Minibinder interface with a cellulose binding domain-containing protein from Pseudonocardiaceae

The site on this cellulose binding domain-containing protein from Pseudonocardiaceae posed a problem of mixed chemistry. Its strands and adjoining loops displayed tryptophans among serines, threonines, amides and a few charged groups, so a binder had to cover large aromatic rings while accommodating their polar neighbours. The structures and binding effects described here were presumably reasonable estimates from structure prediction, and none was measured.

Target sequence: MATARVTSSWQGGFQADVTVTNTGTARLNGWTVTWAKSGDQTINSLWNGRLTQTGTSVSVDDVGWNGTLAPGASGSFGYTASGATSTPELTCRVR

Starting binder sequence: NEDDDEGGPLGRLRRRVRKFFREFFEQMRIKIALFRREMREALRRRGDPHLLRDMRIQTRAFFQNMRKSFADGRAALLDILQ

The two are predicted to dock like this:
Amino acid sequence: MATARVTSSWQGGFQADVTVTNTGTARLNGWTVTWAKSGDQTINSLWNGRLTQTGTSVSVDDVGWNGTLAPGASGSFGYTASGATSTPELTCRVR
Amino acid sequence: NEDDDEGGPLGRLRRRVRKFFREFFEQMRIKIALFRREMREALRRRGDPHLLRDMRIQTRAFFQNMRKSFADGRAALLDILQ
């Protein structure tokens, strides 16, 4: 399960955190979070994740240390973006 | 006893811990570099009346996220050490 939250905003930009939580009973061994960005949004910085962009599709993979999740555990990544502050609908795939 | 130094349970634990710290501090270095770049770019807008407020907001957000990253890292390391 993945949840995005805007943690700070300023003129022309914002910072968001995305938390991936293992709500199941088995250990996860990696995750990928995907969403569609708005047409004028630009991701300026991203950390604790591996960013891939294709058109409006944004995909973020774990970086290893934050991808192995015991049941109930969470990992996260963060980013800054320009454009309208938004919390997109996220899709989370796990391994 | 020499066979256990590299291939045994302790050797595997040492490698997992070393991998964890390599990956974790690589990401912390990246995050710091990205923050420094964003502050440099903000300073290029010296005529912006909101510059100091925005820089203070971004700096607070950076340190809040650093705390979260270290908390997440501690939890991940403890899971490895179990």

The 82-residue minibinder met the target with two helices. Helix 1 ran from the target's W65 past W47 to S45, and helix 2 ran back from the target's W10 past Q15 and W47 to W65 and R27. Each round mutated the current lead, meaning the best binder up to that point, and was compared with it.

Round 1 combined F20->S in helix 1 with I57->K and Q64->N in helix 2. Following these mutations, the complex showed severely impaired predicted binding. The binder's F20 had rested on target W65, while I57 had grazed target S8, S9 and W10, and Q64 had grazed S8. The variant could not be placed reliably on the target. Loss of aromatic cover for W65 was a plausible cause, but the mutations were not tested separately.

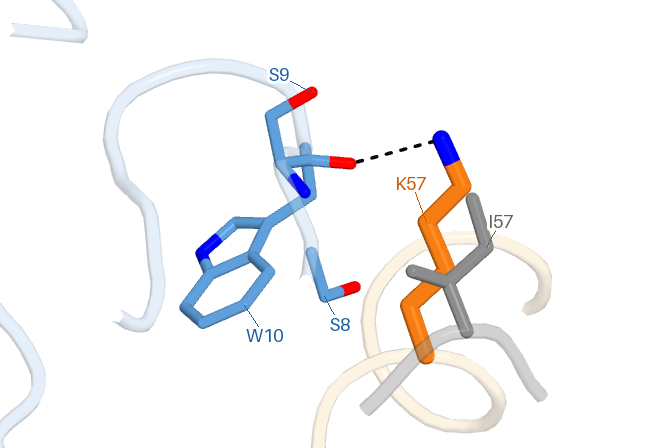
I57->K near target S8, S9 and W10, with the old side chain in gray, the new one in orange and target residues in blue. These views use one predicted model apiece and draw its polar contacts as dashes; the description keeps to bonds found in a majority of the models.

Round 2 tried A61->L in helix 2. Against the target, this variant was predicted to perform far worse than the current lead. A61 had made a backbone hydrogen bond to target Q15, whereas leucine pressed against target S8 and Q15. On helix 1, R37 lost its hydrogen bond to target S45, and E38 lost those to target S45 and T80. The extra bulk probably propped the binder away from the strands.

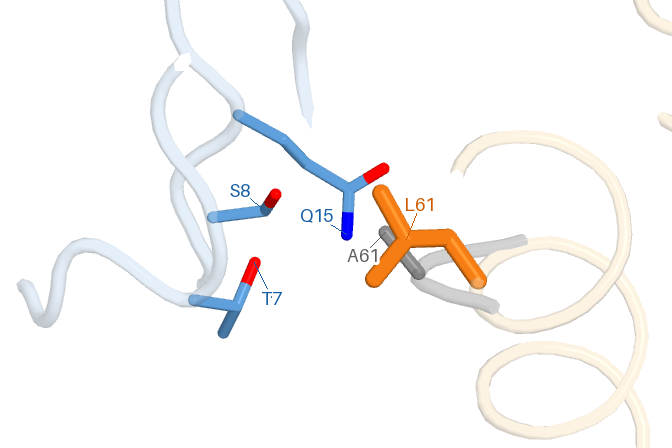
A61->L beside target T7, S8 and Q15.

Round 3 made D79->K near the end of helix 2, and the direction of predicted binding was sharply downward. The aspartate had formed a salt bridge with target R27; with lysine, no dependable binding geometry emerged. Repulsion between the two positive side chains was a likely reason. The starting design remained the lead.

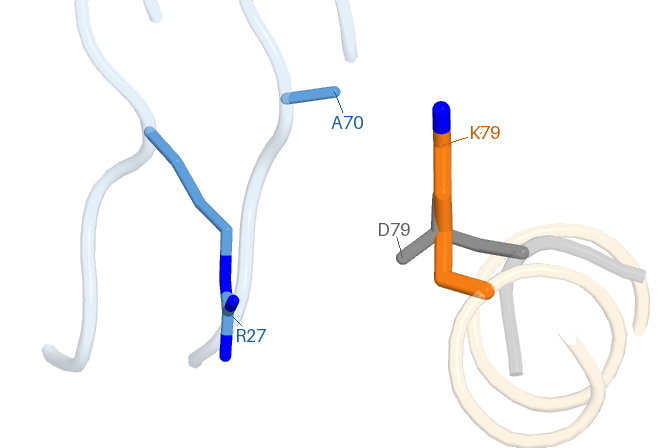
D79->K with target R27 and A70.

Round 4 introduced N65->A in helix 2. With the current lead as reference, predicted affinity increased. The asparagine had hydrogen-bonded to target D17 and W47 and lain against the W47 ring. Alanine kept only the ring contact, and the binder's A61 gained packing against target Q15. A smaller side chain may have let the helix settle more snugly, outweighing the lost hydrogen bonds. The mutation was carried forward.

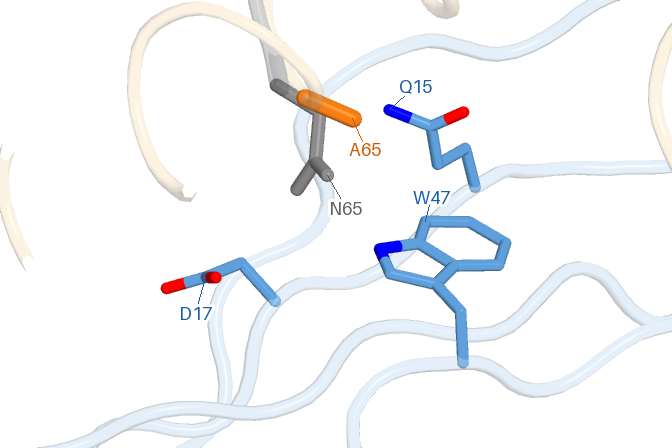
N65->A facing target Q15, D17 and W47.

Round 5 applied A61->L to the new lead, and the variant was classed as strongly affinity-lowering in the prediction. Leucine again contacted target S8 and Q15 without the backbone hydrogen bond to Q15. The bonds from binder R37 to target S45 and from binder E38 to target S45 and T80 again disappeared. Trimming position 65, a helical turn away, had apparently made no room for leucine.

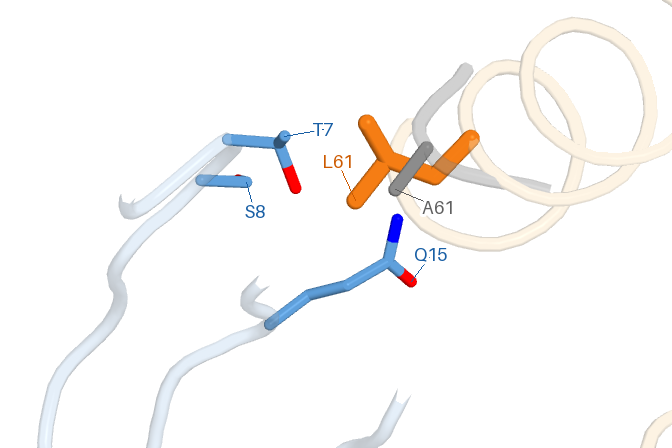
A61->L shown with target T7, S8 and Q15.

Round 6 combined E23->Q and L34->Q in helix 1 with Q58->R in helix 2. Following these mutations, the modelled complex showed improved binding. Q23 preserved the glutamate's packing against target G64 and W65 and its hydrogen bond to the W65 backbone. Q34 stayed against target S45 and added a hydrogen bond to the backbone of target L46. R58 lay on target W10 as the glutamine had, possibly allowing a cation–π interaction. Elsewhere, binder H50, I57 and A61 lost their packing against target Q11, W10 and Q15, respectively. No single mutation could be credited, and all three were retained.

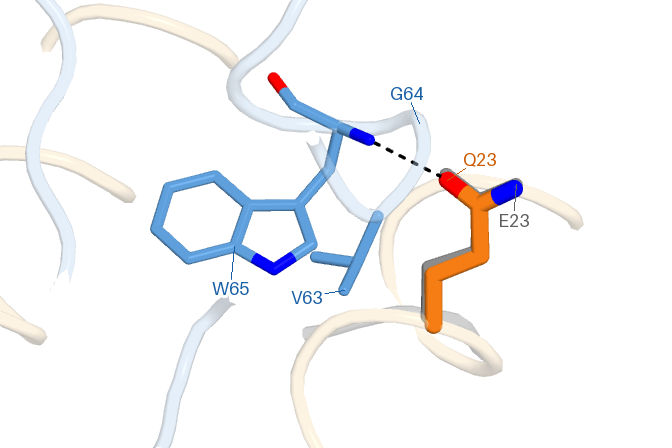
E23->Q next to target V63, G64 and W65.

Round 7 tested K31->Q in helix 1, and the variant was predicted to perform better against the target than the current lead. Both side chains lay against target W47, so the contacts did not explain the gain. A neutral amide might have been less costly to shield from water than a charged amine. This variant became the lead.

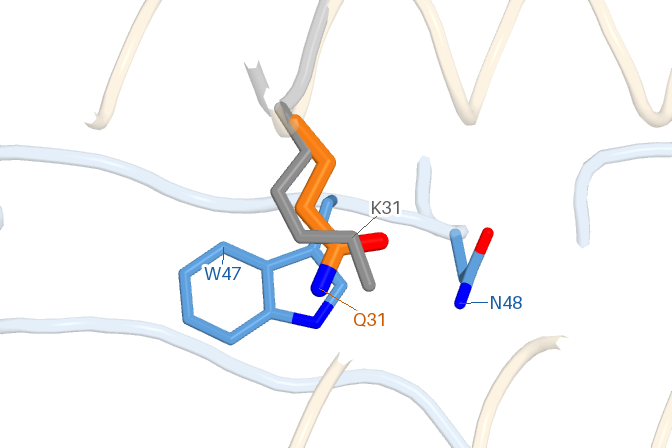
K31->Q near target W47 and N48.

Round 8 made D79->A, and predicted binding moved in neither direction to any real extent. Alanine gave up the salt bridge to target R27 and found no lasting contact, while binder E38 stopped packing against target T80. Together with round 3, this suggested that the salt bridge was dispensable but a positive charge here was poorly tolerated. The lead kept D79.

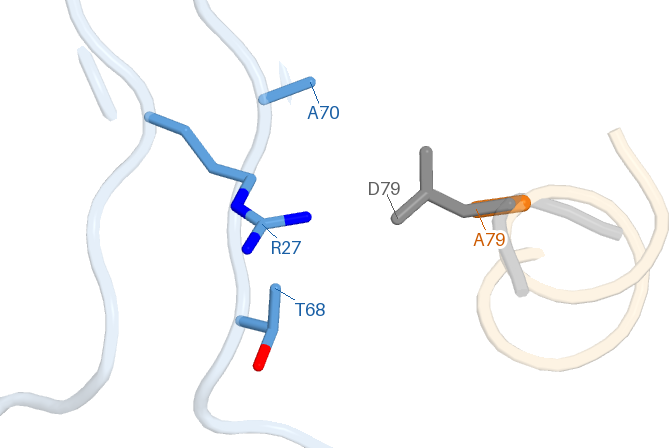
D79->A with target R27, T68 and A70.

Round 9 introduced A76->F in helix 2. Computed affinity decreased relative to the current lead. Alanine had only brushed target W65, and phenylalanine packed against it. However, binder Q23 lost its own packing on that tryptophan, and binder D79 lost its salt bridge to target R27. The new ring seemed to crowd an already occupied part of the interface, and it was not kept.

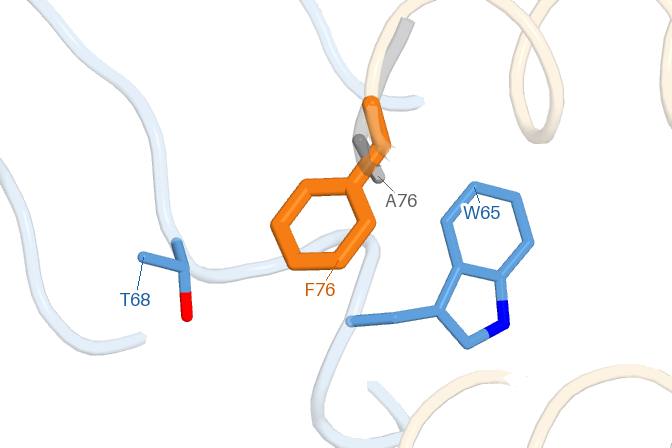
A76->F beside target W65 and T68.

Round 10 tried K68->H in helix 2, a variant predicted to be affinity-preserving. Lysine had lain against target D17, while the shorter histidine made only glancing contact with target D17 and S76. The lysine's contact therefore appeared to contribute little. The lead stayed as it was.

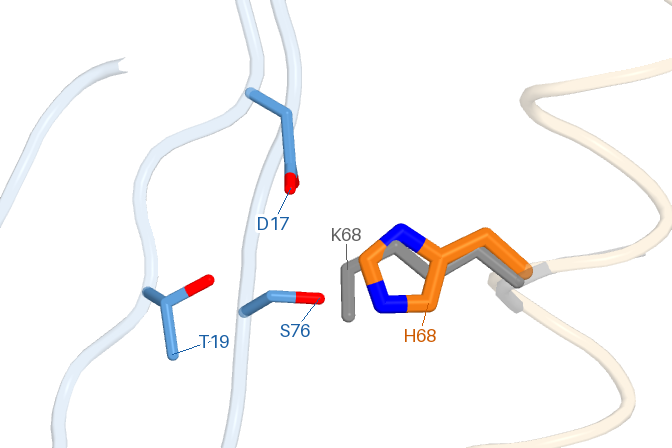
K68->H facing target D17, T19 and S76.

Round 11 made Q27->A in helix 1, after which the complex showed essentially unchanged predicted binding. Glutamine had hydrogen-bonded to the backbone of target N48 and touched target N48 and V63. Alanine contacted target W65 instead. Either the old contacts were worth little or the new one compensated for them. Q27 stayed in the lead.

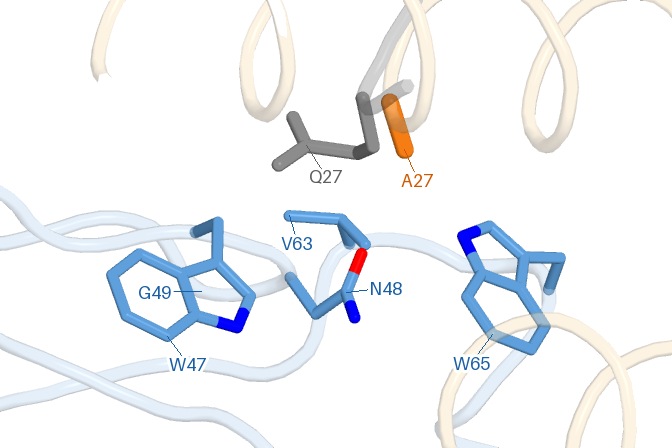
Q27->A among target W47, N48, G49, V63 and W65.

Round 12 tested A65->M in the binder, and the variant was predicted to perform worse than the current lead. Alanine had contacted target W47, and methionine reached target Q15 and D17 as well. Meanwhile, binder K68 came close to the like-charged target R5, and binder D54 lost its hydrogen bond to the backbone of target Q11. Alanine had now outperformed both a polar and a nonpolar larger residue, suggesting that small size mattered here.

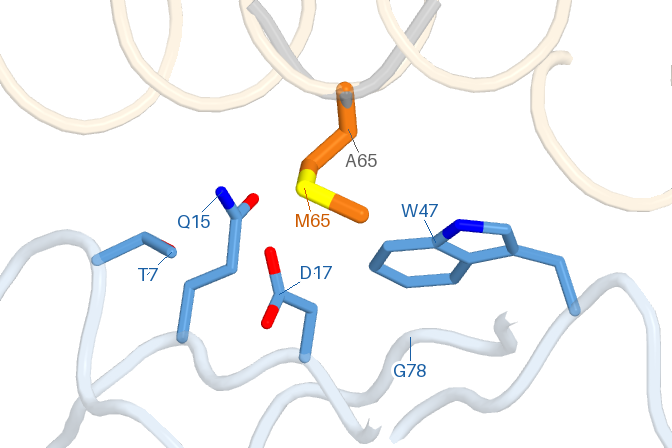
A65->M with target T7, Q15, D17, W47 and G78.

Round 13 made the reversion Q34->L, and predicted binding showed no clear shift up or down. Leucine lost the hydrogen bond to the backbone of target L46, kept contact with target S45 and reached target W47. Binder Q27 no longer packed against target N48. Nonpolar contact may have substituted for the polar one, and glutamine here seemed unnecessary for sustaining the gain of round 6. The lead retained Q34.

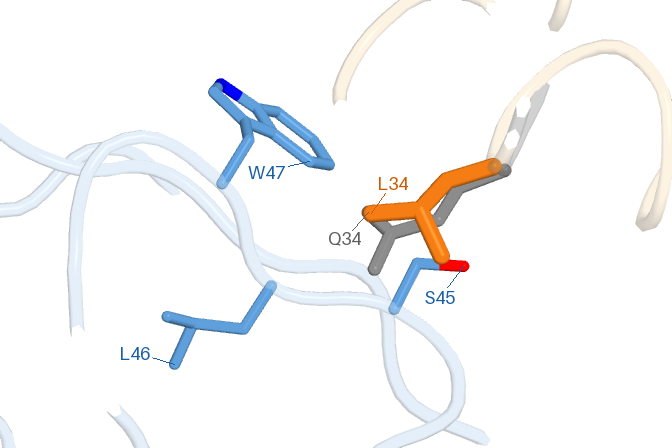
Q34->L alongside target S45, L46 and W47.

Round 14 combined Q23->I in helix 1 with D54->I and D72->T in helix 2. Predicted affinity fell steeply relative to the current lead. I23 touched target V63 and W65 but could not hydrogen-bond to the W65 backbone. I54 stayed on target W10 but lost the bond to the backbone of target Q11. T72 scarcely reached target W65 and S76, where aspartate had packed against the first and hydrogen-bonded to the second. Binder K68 gained a salt bridge to target D17 and a hydrogen bond to target T19, while binder E38 lost packing against target T80. The missing hydrogen bonds plausibly drove the decline, though each mutation's share remained unknown.

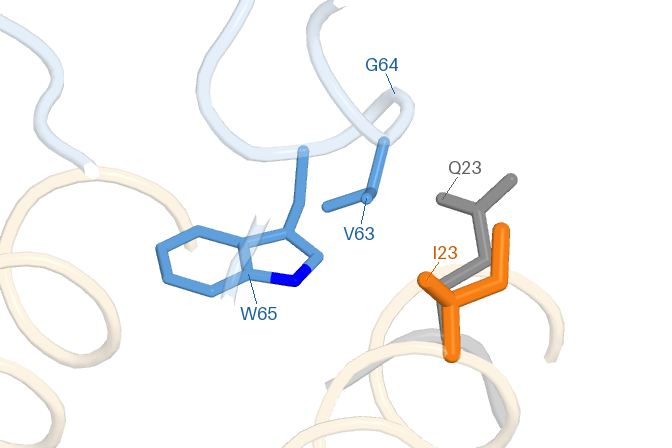
Q23->I near target V63, G64 and W65.

Round 15 tried F62->L in helix 2, which the prediction marked as strongly affinity-lowering. Phenylalanine had only skimmed target Q15. Leucine contacted target W47, and binder K68 gained a salt bridge to target D17 and a hydrogen bond to target S76. However, binder R37 lost its bonds to the target's N44 backbone and S45, and binder E38 also let go of S45. The phenylalanine may have held the helices in the arrangement those bonds required. The lead kept F62.

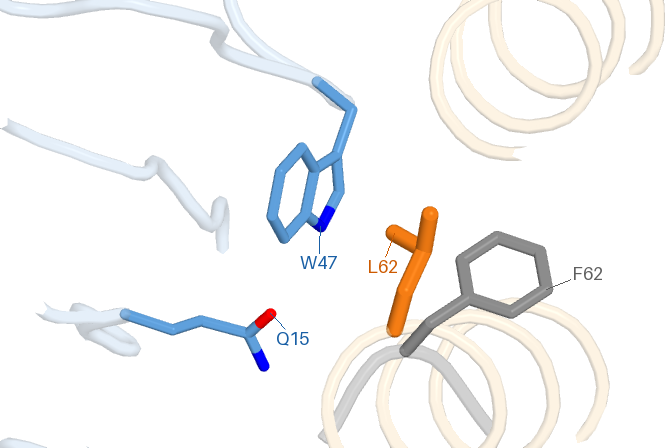
F62->L with target Q15 and W47.

Round 16 combined K19->R in helix 1, P49->R in the connecting loop and H50->R in helix 2. Following these mutations, modelled binding was about the same. Binder positions 19 and 49 had no persistent target contact before or after, and R50 hydrogen-bonded to target Q11 as the histidine had. The similar contacts fitted the similar outcome, and the mutations were not adopted.

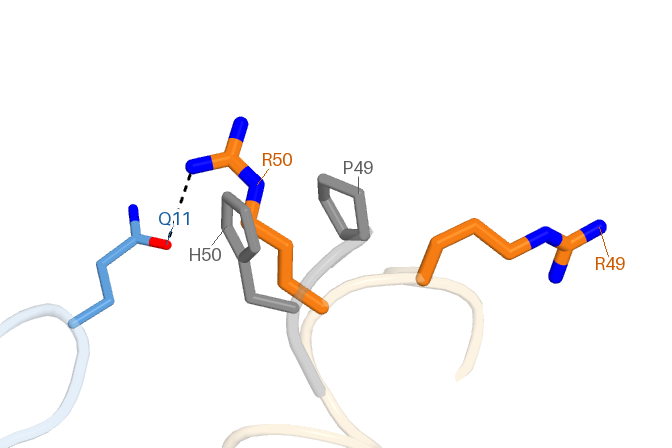
H50->R and P49->R with target Q11.

The best design overall was the lead from round 7, carrying E23->Q, K31->Q, L34->Q, Q58->R and N65->A. It was predicted to bind far better than the starting design, and its interface was modelled with confidence.

Final binder sequence: NEDDDEGGPLGRLRRRVRKFFRQFFEQMRIQIAQFRREMREALRRRGDPHLLRDMRIRTRAFFQAMRKSFADGRAALLDILQ

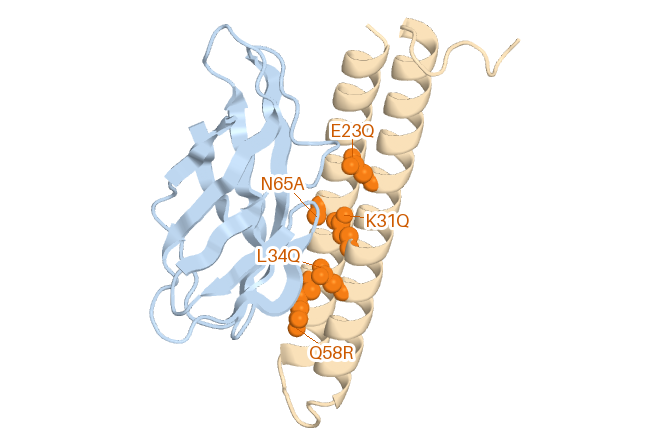
The whole final complex, with the target in pale blue, the binder in pale orange and side chains that differ from the start as orange spheres.

Overall, the predictions favored a binder that covered the target's tryptophans and held the polar groups around them. Target W65 was surrounded by binder F20, F24, Q23 and D72, target W47 by binder Q31 and A65, and target W10 by binder D54 and R58. Single mutations supported alanine at binder positions 61 and 65, glutamine over lysine at 31, and phenylalanine at 62. Grouped mutations suggested, less firmly, an aromatic ring at 20 and hydrogen-bonding side chains at 23, 54 and 72. Binder R37 and E38 were never mutated, but loss of their bonds to target S45 repeatedly accompanied large predicted declines.

Binder positions 19, 27, 34, 49, 50 and 68 tolerated the replacements tried, and 79 accepted alanine. The predictions disfavored added bulk at 61, 65 or 76, leucine at 62, and a positive charge at 79 facing target R27. A new local contact tended not to pay off when it came at the expense of polar contacts elsewhere along the helices.